Designing an antibody against a Pseudomonas DUF1652 protein

A tyrosine on a beta strand, its backbone available for pairing, marked the binding site on this target, a DUF1652 domain-containing protein from Pseudomonas. Beside the strand lay a helical surface that mixed leucines and methionines with polar residues.

Target sequence: MFSKPDIQRVLETAFLPSKCECVVAPNETFSVKLLHPESGDIQLYVTGLSLSEVDSSRSIARLVLSLREQRDLMGQMNLSMRRMA

Starting antibody Fv: VH: QVQLVQSGAEVKKPGASVKVSCKAFGYTIYIAYIHWVRQAPGQGLEWVGWIKHHNGDTKYAQKFQGRVTMTRDTSISTAYMELSRLRSDDTAVYYCARHLQQGPYHMLVVWGQGTMVTVSS VL: DIQMTQSPSSVSASVGDRVTIACRASQDISNLLNWYQQRPGKAPQLLIYAASTLRWGVPSRFSGSGSGTDFTLTINSLQPEDFATYYCQQSYSSVWTFGGGTKLEIK

The two are predicted to dock like this:
């Protein structure tokens, strides 16, 4: 079973060079904010993620994949990411 | 590259049901909301509701409560909307759309091509 | 439900004109308002989110403004491709609602 610090460490490593901010809310949910390493612009900010649904290395890997797909969709919409390079 | 493809046009009689599908291509929609929005001929957009793809949670507009059922199949990245007890004023194009969240901002960023449902006797 | 009222319901204009479309919410929705463009026979497309933020690829002749209850979409120097129907939509509530639409027609 993964602890809260383990999830934070995995996500922070998975999204380098972007800065990853993981914040736990009182209702056993958490948020993930991915920040551009130079500008600090928000690349992706998702809330309401369930801690109980990320309790294994497999479920964390699925979360990482889904967050990458959402960031890629933000890039395809070109909302702010094109100017970060 | 990212695409939502909907099932084909339907012609139904009053009292029947219709089920429209919406398949995602180009990525997995595991943690995502899919919305349904309809548009009667010559009319505006009307929000029907949403489904959370990964857990099946739904929210429906009050007007459709009791007649609409939204479901999904996560293994094939497909969402469904079923509307029962059809009447002529349900004739419309039904769109599915992919929800995107960026902090407090929520928007519909990828739309299916629409499915025409015609209800006539 | 939050009622979204658009005006006018239609407007006739010429290429090169400036057009302003209004959207009013029945309660304060902060800046949680989106604008969509729908060309004839096509699905809607996101144009503006957060009241004033243009999606990339949207020409700079489009602009959005407002917060609270009163919002506007402005199109400067209309082009032939801008003749479409425009919808505002609030995401403040868990129950989403669209405005009635504004059809922009060639004069």
């Amino acid at each position: 079973m993964f602890s809260k610090p383990d999830i934070q460490r995995v996500l922070e490593t998975a999204f380098l060079p972007s800065k990853c901010e993981c914040v736990v809310a009182p209702n056993e949910t958490f948020s993930v904010k991915l920040l551009h390493p130079e500008s600090g612009d928000i690349q992706l900010y998702v809330t309401g993620l369930s801690l109980s649904e990320v309790d294994s290395s497999r479920s964390i890997a699925r979360l990482v994949l889904s967050l990458r797909e959402q960031r890629d969709l933000m890039g395809q919409m070109n909302l702010s990411m094109r100017r970060m390079a | 590259q990212v695409q939502l493809v909907q099932s084909g046009a339907e012609v139904k009689k009053p009292g029947a049901s219709v089920k429209v599908s919406c398949k995602a291509f180009g990525y997995t929609i595991y943690i995502a909301y899919i919305h349904w929005v309809r548009q009667a001929p010559g009319q505006g957009l009307e929000w029907v509701g949403w489904i959370k793809h990964h857990n099946g949670d739904t929210k429906y507009a009050q007007k459709f409560q009791g007649r609409v059922t939204m479901t999904r199949d996560t293994s094939i990245s497909t969402a469904y909307m079923e509307l029962s007890r059809l009447r002529s004023d349900d004739t419309a194009v039904y769109y599915c759309a992919r929800h995107l969240q960026q902090g407090p901002y929520h928007m519909l960023v990828v739309w299916g091509q629409g499915t025409m449902v015609t209800v006539s006797s | 439900d939050i009622q979204m009222t658009q005006s006018p319901s239609s407007v006739s204009a010429s290429v090169g004109d400036r057009v302003t479309i209004a959207c009013r919410a029945s309660q304060d929705i902060s800046n949680l308002l989106n604008w969509y463009q729908q060309r004839p026979g096509k699905a809607p497309q996101l144009l503006i989110y957060a009241a004033s933020t243009l999606r990339w690829g949207v020409p700079s002749r489009f602009s959005g403004s407002g917060s609270g209850t009163d919002f506007t979409l402005t199109i400067n120097s209309l082009q032939p491709e801008d003749f479409a129907t425009y919808y505002c939509q609030q995401s403040y509530s868990s129950v989403w609602t669209f405005g009635g639409g504004t059809k922009l027609e060639i004069k």

All structures and changes in binding came from a prediction model and its scoring of the interface, not from experiments. The prefixes H: and L: mark the antibody's heavy and light chains, each numbered sequentially, and target residues carry no prefix.

In the starting model, CDR-H3 met the strand, with H:Gly103 hydrogen-bonded backbone to backbone with that tyrosine, Tyr45. CDR-H1 lay along the helix from Arg62 to Gln70, and the light chain touched the stretch from Met77 to Arg82. Each step made one replacement in the reference, the best design so far, which at first was the starting antibody.

Step 1 put histidine in place of L:Tyr49, in the framework, and predicted binding was unchanged. Either ring rested against Leu79. New heavy-chain contacts appeared around Glu53 without any net benefit, so tyrosine stayed.

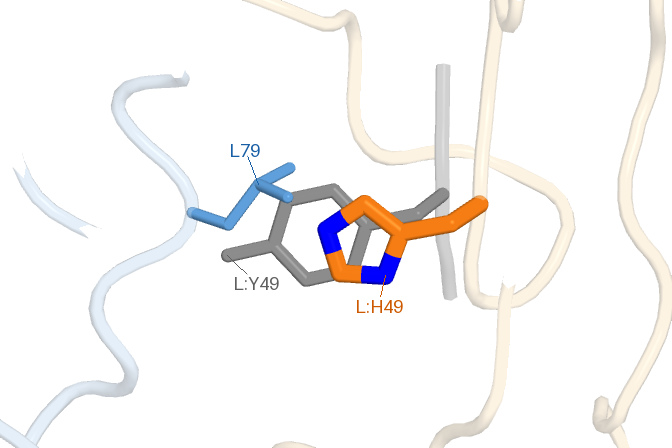
Histidine (orange) in place of L:Tyr49 (gray), with the target's Leu79 (blue). The close-ups each come from a single predicted structure, whose polar contacts are dashed; the discussion ignores those that don't recur across predictions.

Step 2 put valine in place of H:Gln101, in CDR-H3, and computed binding went down sharply. Glutamine had lain against Val46 and hydrogen-bonded to Thr47. Valine is shorter and has no polar side-chain group, so losing that bond is a plausible cause, but the model could not place this variant with confidence. Glutamine was retained.

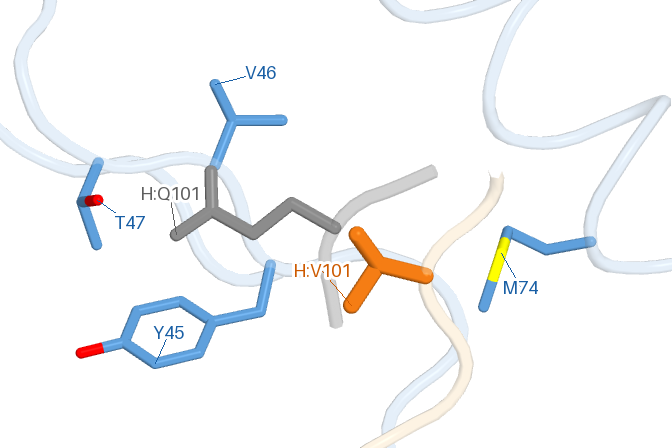
Valine in place of H:Gln101, with Tyr45, Val46, Thr47 and Met74.

With lysine in place of L:Arg55, in CDR-L2, step 3 was level with the reference by the score. Arginine had touched Met77 and Leu79, whereas lysine reached only Met77, and H:Val2 also left Leu73. Those lost contacts apparently mattered little, and the reference stood.

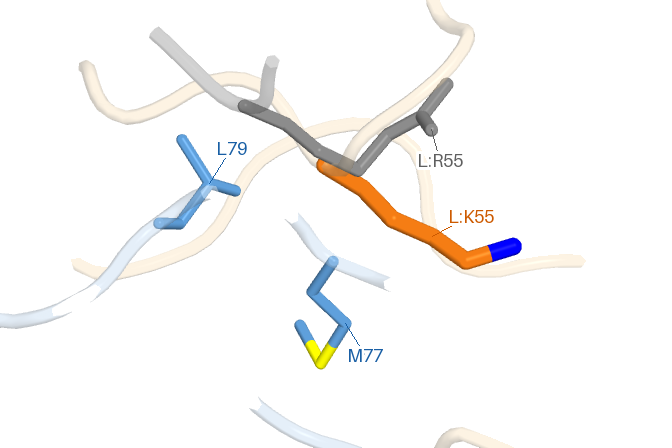
Lysine in place of L:Arg55, with Met77 and Leu79.

Step 4 tried tryptophan in place of H:Gln102, in CDR-H3, and computed binding held steady. Glutamine had hydrogen-bonded to the backbone of Ile42, Gln43 and Tyr45 while touching Leu44 and Met74. Tryptophan gave up those bonds and lay against Ile42, Leu44, Tyr45 and Met74. Elsewhere, backbone hydrogen bonds from CDR-H1 to Glu69 and Gln70 disappeared, while H:Val2 gained a bond to Gln76. Gains and losses may have cancelled, and the replacement was dropped.

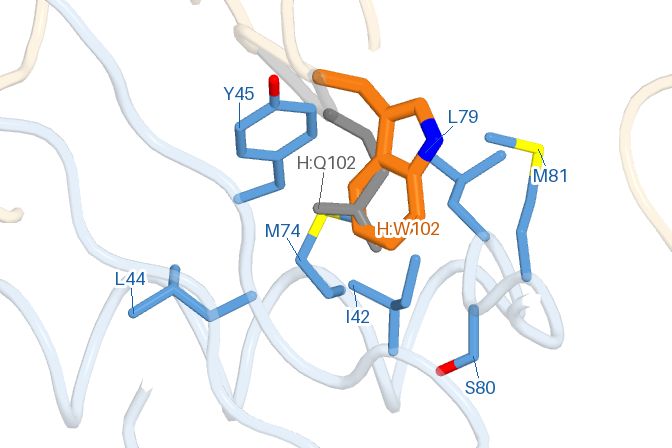
Tryptophan in place of H:Gln102, with target residues including Ile42, Leu44, Tyr45 and Met74.

Aspartate in place of H:Gln102, in step 5, left predicted binding unchanged. The short, charged side chain kept only the contact with Met74, which suggested that glutamine's hydrogen bonds brought little net benefit. Polar groups must shed water to bond with each other, so such bonds can be worth less than they appear. The reference stayed as it was.

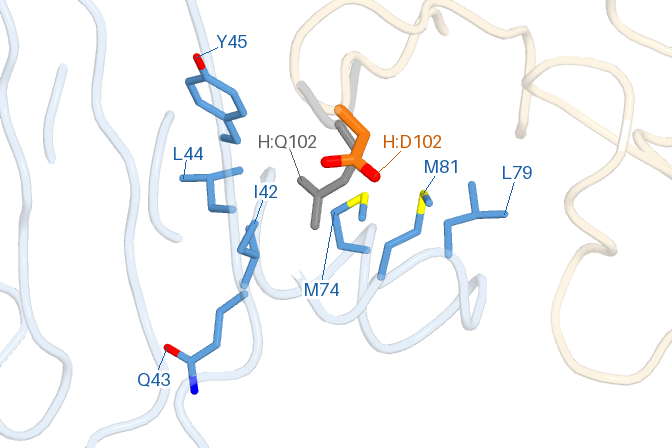
Aspartate in place of H:Gln102, with target residues including Ile42, Gln43, Tyr45 and Met74.

Step 6 put isoleucine in place of H:Gln102, and predicted binding was improved. The hydrogen bonds to the target backbone gave way to nonpolar contact with Met74 and Met81, and H:Gln1 and H:Val2 engaged Gln76. A moderately sized hydrophobic side chain probably suited these methionines better than a polar one or a bulky ring. This variant became the reference.

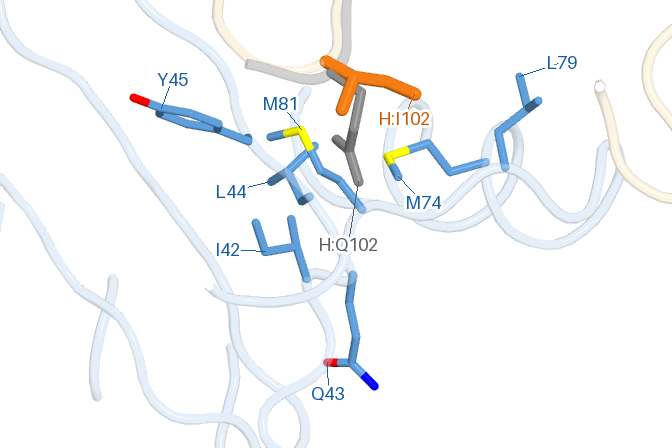
Isoleucine in place of H:Gln102, with target residues including Ile42, Tyr45, Met74 and Met81.

In step 7, with tyrosine in place of H:Arg98 at the base of CDR-H3, computed binding went up. Both residues touched Leu73, but tyrosine also hydrogen-bonded to Gln70. In CDR-H1, the backbones of H:Ile29 and H:Tyr30 bonded to Glu69 and Ser66 respectively, and H:Ile31 reached Leu67, although the Gln76 contacts were lost. The ring may have helped seat that neighbouring loop on the helix. Tyrosine was carried forward.

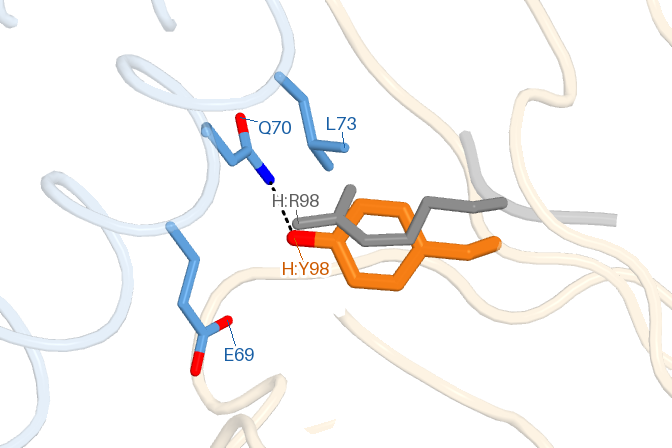
Tyrosine in place of H:Arg98, with Glu69, Gln70 and Leu73.

Step 8, leucine in place of H:Ile29 in CDR-H1, was superior by the score. Both isomers bonded to Glu69 through their backbone, so the direct contact did not explain the gain. Nearby, H:Tyr27 settled against Leu73 and bonded to its backbone, while H:Tyr30 gained contact with Leu63 and lost its bond to Ser66. Moving the side-chain branch perhaps adjusted the loop's shape. Leucine joined the reference.

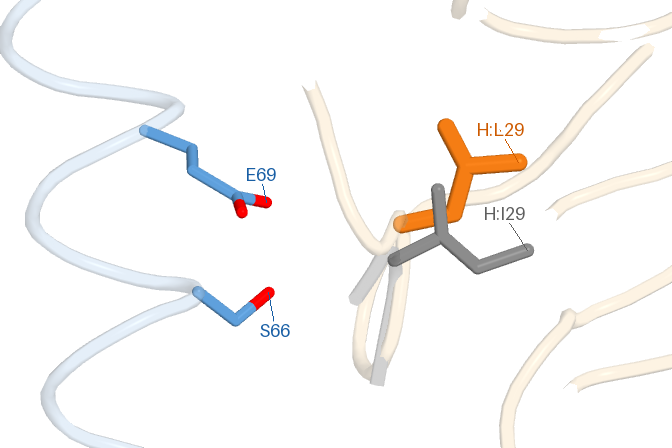
Leucine in place of H:Ile29, with Ser66 and Glu69.

Step 9 put glutamine in place of H:Gly103, in CDR-H3, and predicted binding was greatly reduced. The backbone pairing with Tyr45 survived, and the new side chain touched Tyr45 and hydrogen-bonded to Thr47. CDR-H2 gained contacts too, but the salt bridge from H:Lys52 to Glu53 broke, as did the bonds from H:Tyr27 to Leu73 and H:Leu29 to Glu69. Making room for a side chain may have shifted the antibody on the helix, a reminder that local gains can carry distant costs. Glycine stayed.

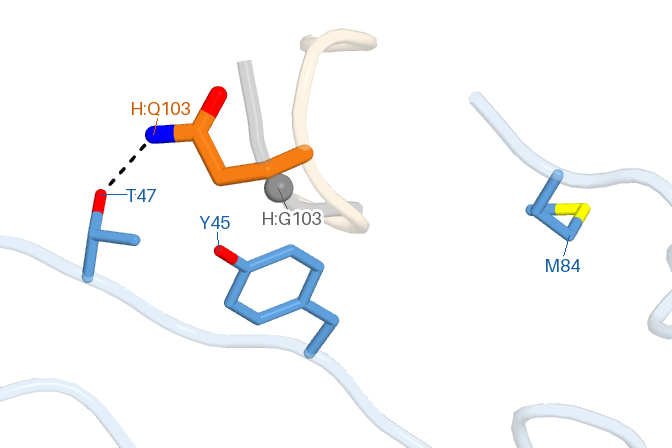
Glutamine in place of H:Gly103, with Tyr45, Thr47 and Met84.

With tryptophan in place of H:Met107, in CDR-H3, computed binding went up in step 10. Neither residue held a consistent contact with the target, so the effect was probably indirect, perhaps through bracing of the loop. H:Tyr98 closed against Gln70, H:Leu100 against Leu73 and H:Ile102 against Ile42. In exchange, H:Tyr27 and H:Gln101 lost bonds to the backbone of Leu73 and Thr47 respectively, and H:Thr28 lost its packing with Glu69. Tryptophan was carried forward.

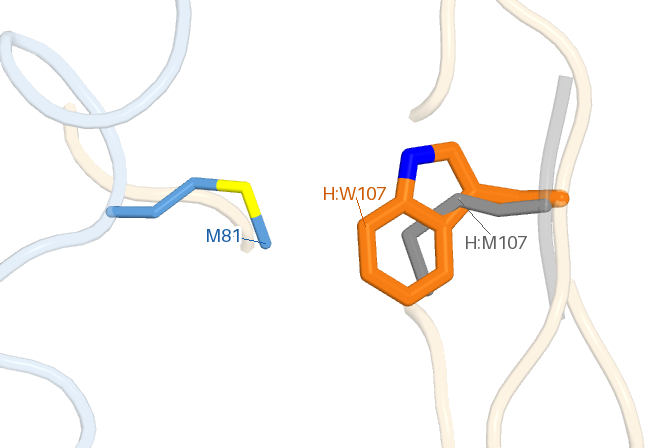
Tryptophan in place of H:Met107, with Met81.

Step 11 tried glutamate in place of H:Gly26, in CDR-H1, and predicted binding was unchanged. Both residues only grazed Glu69, and the added charge seemed too peripheral to matter. The reference kept glycine.

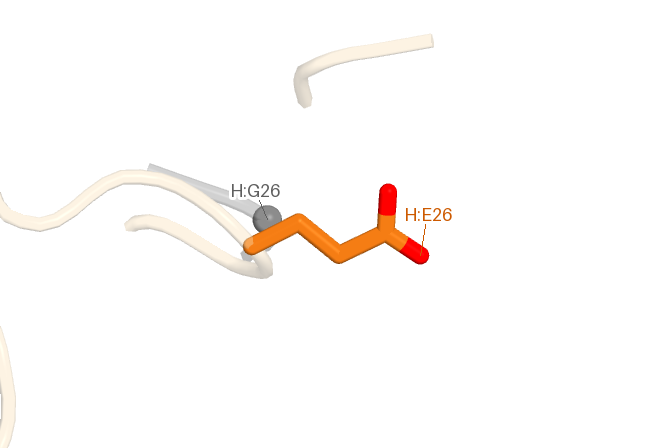
Glutamate in place of H:Gly26, with no target residue near enough to be drawn.

Phenylalanine in place of L:Leu54, in CDR-L2, left step 12 equivalent to the reference by the score. Neither side chain made lasting contact with the target. H:Ile31 picked up Leu63 and H:Trp107 picked up Met74, to no evident advantage, and leucine remained.

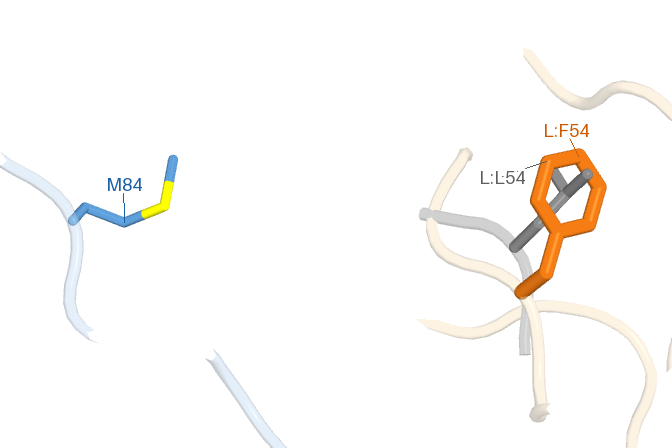
Phenylalanine in place of L:Leu54, with Met84.

Step 13 put tryptophan in place of H:Tyr27, in CDR-H1, and computed binding stayed about the same. The larger ring still covered Glu69 and Leu73 but lacked tyrosine's bond to the Glu69 backbone. H:Thr28 traded a hydrogen bond to Glu69 for packing along the helix, and H:Val2 left Leu73. Either aromatic residue appeared to serve, and tyrosine was kept.

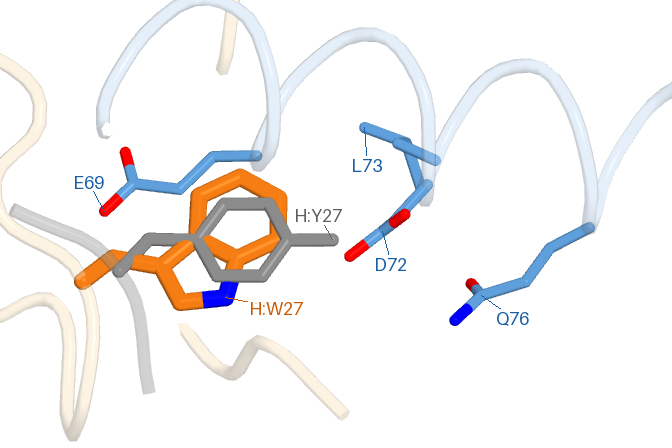
Tryptophan in place of H:Tyr27, with Glu69, Asp72, Leu73 and Gln76.

In step 14, leucine in place of L:Trp56, in CDR-L2, left predicted binding unchanged. In the reference, tryptophan lay against Ser80 and Met81. Leucine touched Asn78 instead, and H:Tyr27 lost contact with Leu73. The large ring seemed dispensable, but the replacement offered no gain and was set aside.

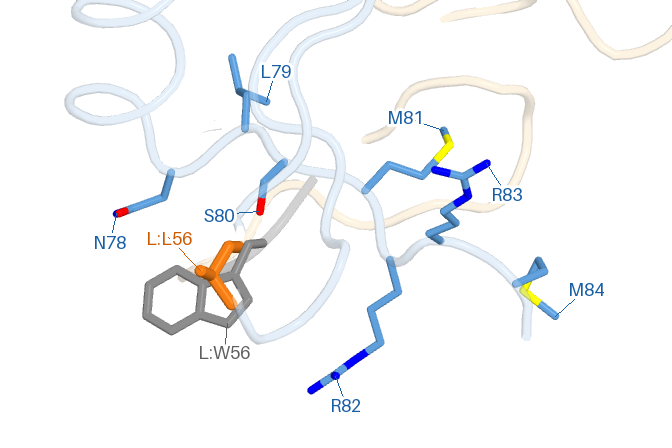
Leucine in place of L:Trp56, with target residues Asn78 to Met84.

Step 15 put arginine in place of H:Tyr98, restoring the starting residue, and was far inferior by the score. Arginine touched Leu73 and this time hydrogen-bonded to Gln70, so that bond alone could not explain tyrosine's advantage. Missing were the ring's close fit against Gln70 and the bonds from H:Leu29 to Glu69 and H:Tyr30 to Glu53. Together with step 7, this suggested that tyrosine supported the placement of CDR-H1. It stayed in the reference.

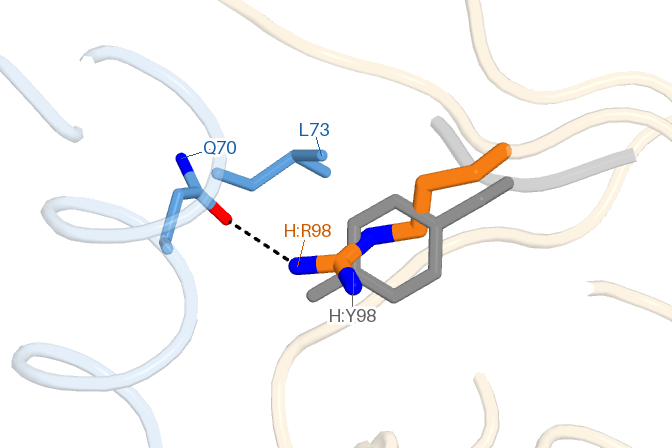
Arginine in place of H:Tyr98, with Gln70 and Leu73.

Step 16 tried lysine in place of L:Arg55 in the current reference, and computed binding held level. Arginine now only brushed Met77, while lysine made fuller contact, and H:Tyr27 drew away from Leu73. As in step 3, the two positive side chains seemed interchangeable, and arginine remained.

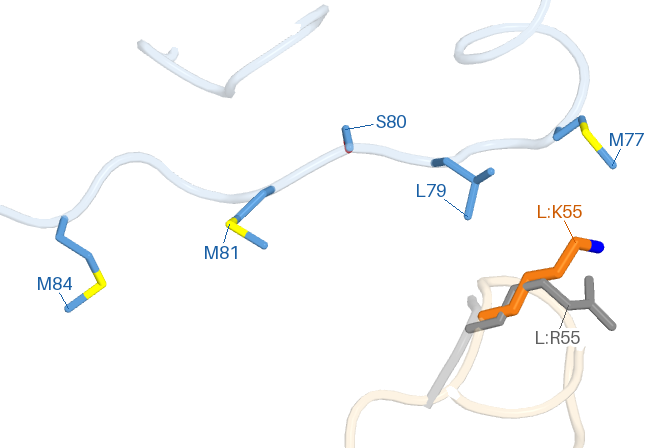
Lysine in place of L:Arg55, with Met77, Leu79, Ser80, Met81 and Met84.

With methionine in place of H:Ile102, step 17 matched the reference by the score. Methionine kept the contact with Ile42 and exchanged Met74 for Tyr45. Meanwhile H:Trp107 reached Met74, L:Arg55 met Met77, and H:Gln101 regained its bond to the Thr47 backbone. The result fitted a preference for a medium-sized nonpolar residue without a strict demand on shape. Isoleucine was retained.

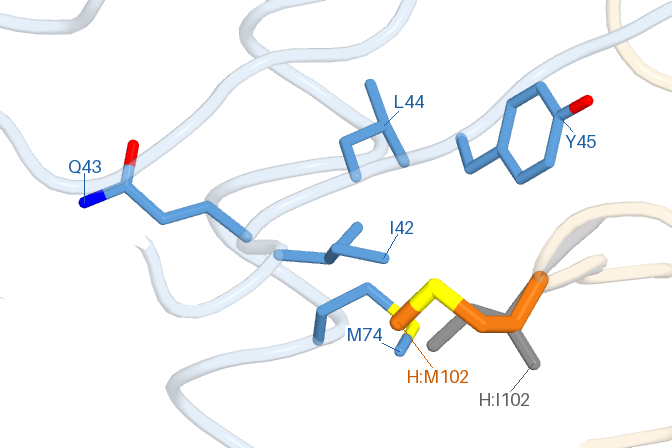
Methionine in place of H:Ile102, with Ile42, Gln43, Leu44, Tyr45 and Met74.

Step 18 put serine in place of L:Trp56, and predicted binding was unchanged. Like leucine, serine touched Asn78 instead of Ser80 and Met81, and here H:Tyr105 moved against Met81. That even a small polar residue would do suggested that little depended on this side chain. The reference stood.

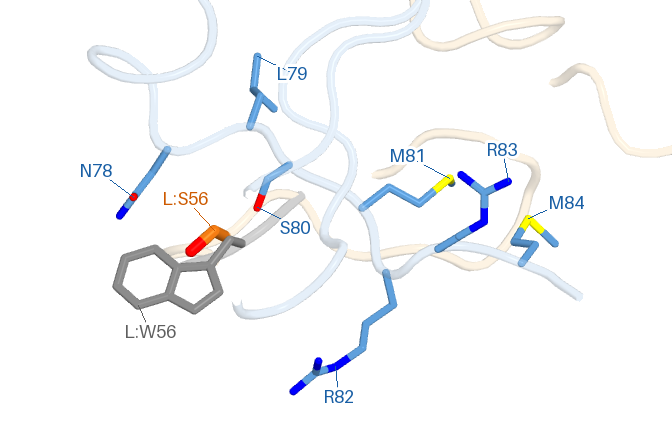
Serine in place of L:Trp56, with target residues Asn78 to Met84.

The best design overall was the reference established in step 10, which was far superior to the start by the score and had a confidently predicted interface. It carried leucine in place of H:Ile29, tyrosine in place of H:Arg98, isoleucine in place of H:Gln102 and tryptophan in place of H:Met107, with the light chain unaltered.

Final design: VH: QVQLVQSGAEVKKPGASVKVSCKAFGYTLYIAYIHWVRQAPGQGLEWVGWIKHHNGDTKYAQKFQGRVTMTRDTSISTAYMELSRLRSDDTAVYYCAYHLQIGPYHWLVVWGQGTMVTVSS VL: DIQMTQSPSSVSASVGDRVTIACRASQDISNLLNWYQQRPGKAPQLLIYAASTLRWGVPSRFSGSGSGTDFTLTINSLQPEDFATYYCQQSYSSVWTFGGGTKLEIK

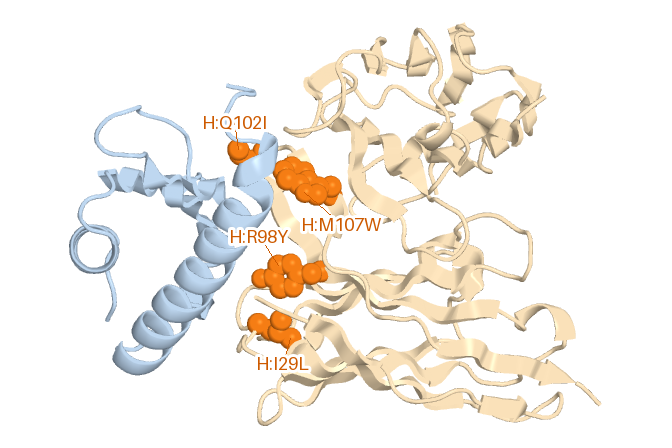
The whole final complex, with the target in pale blue, the antibody in pale orange and the side chains that differ from the start as orange spheres.

The predictions favored a binder whose heavy chain held the target's strand and helix together. At the strand, they favored glutamine at H:101, hydrogen-bonded to Thr47, and glycine at H:103, paired with the Tyr45 backbone. Between them, H:102 did best with a medium-sized hydrophobic side chain, isoleucine or methionine, near Ile42 and Met74. At the helix, they favored tyrosine at H:98 against Gln70 and Leu73, with CDR-H1 bonded through its backbone to Ser66 and Glu69 and either tyrosine or tryptophan at H:27. H:Tyr30 and H:Ile31 covered more of the helix, and H:Lys52 formed a salt bridge with Glu53, though these positions were never varied. Leucine at H:29 and tryptophan at H:107 were preferred, probably for shaping their loops.

The replacements to avoid, by the same predictions, were valine at H:101, arginine at H:98 and glutamine, or perhaps any sizeable side chain, at H:103. Those tried at H:26 and in the light chain made little difference to computed binding.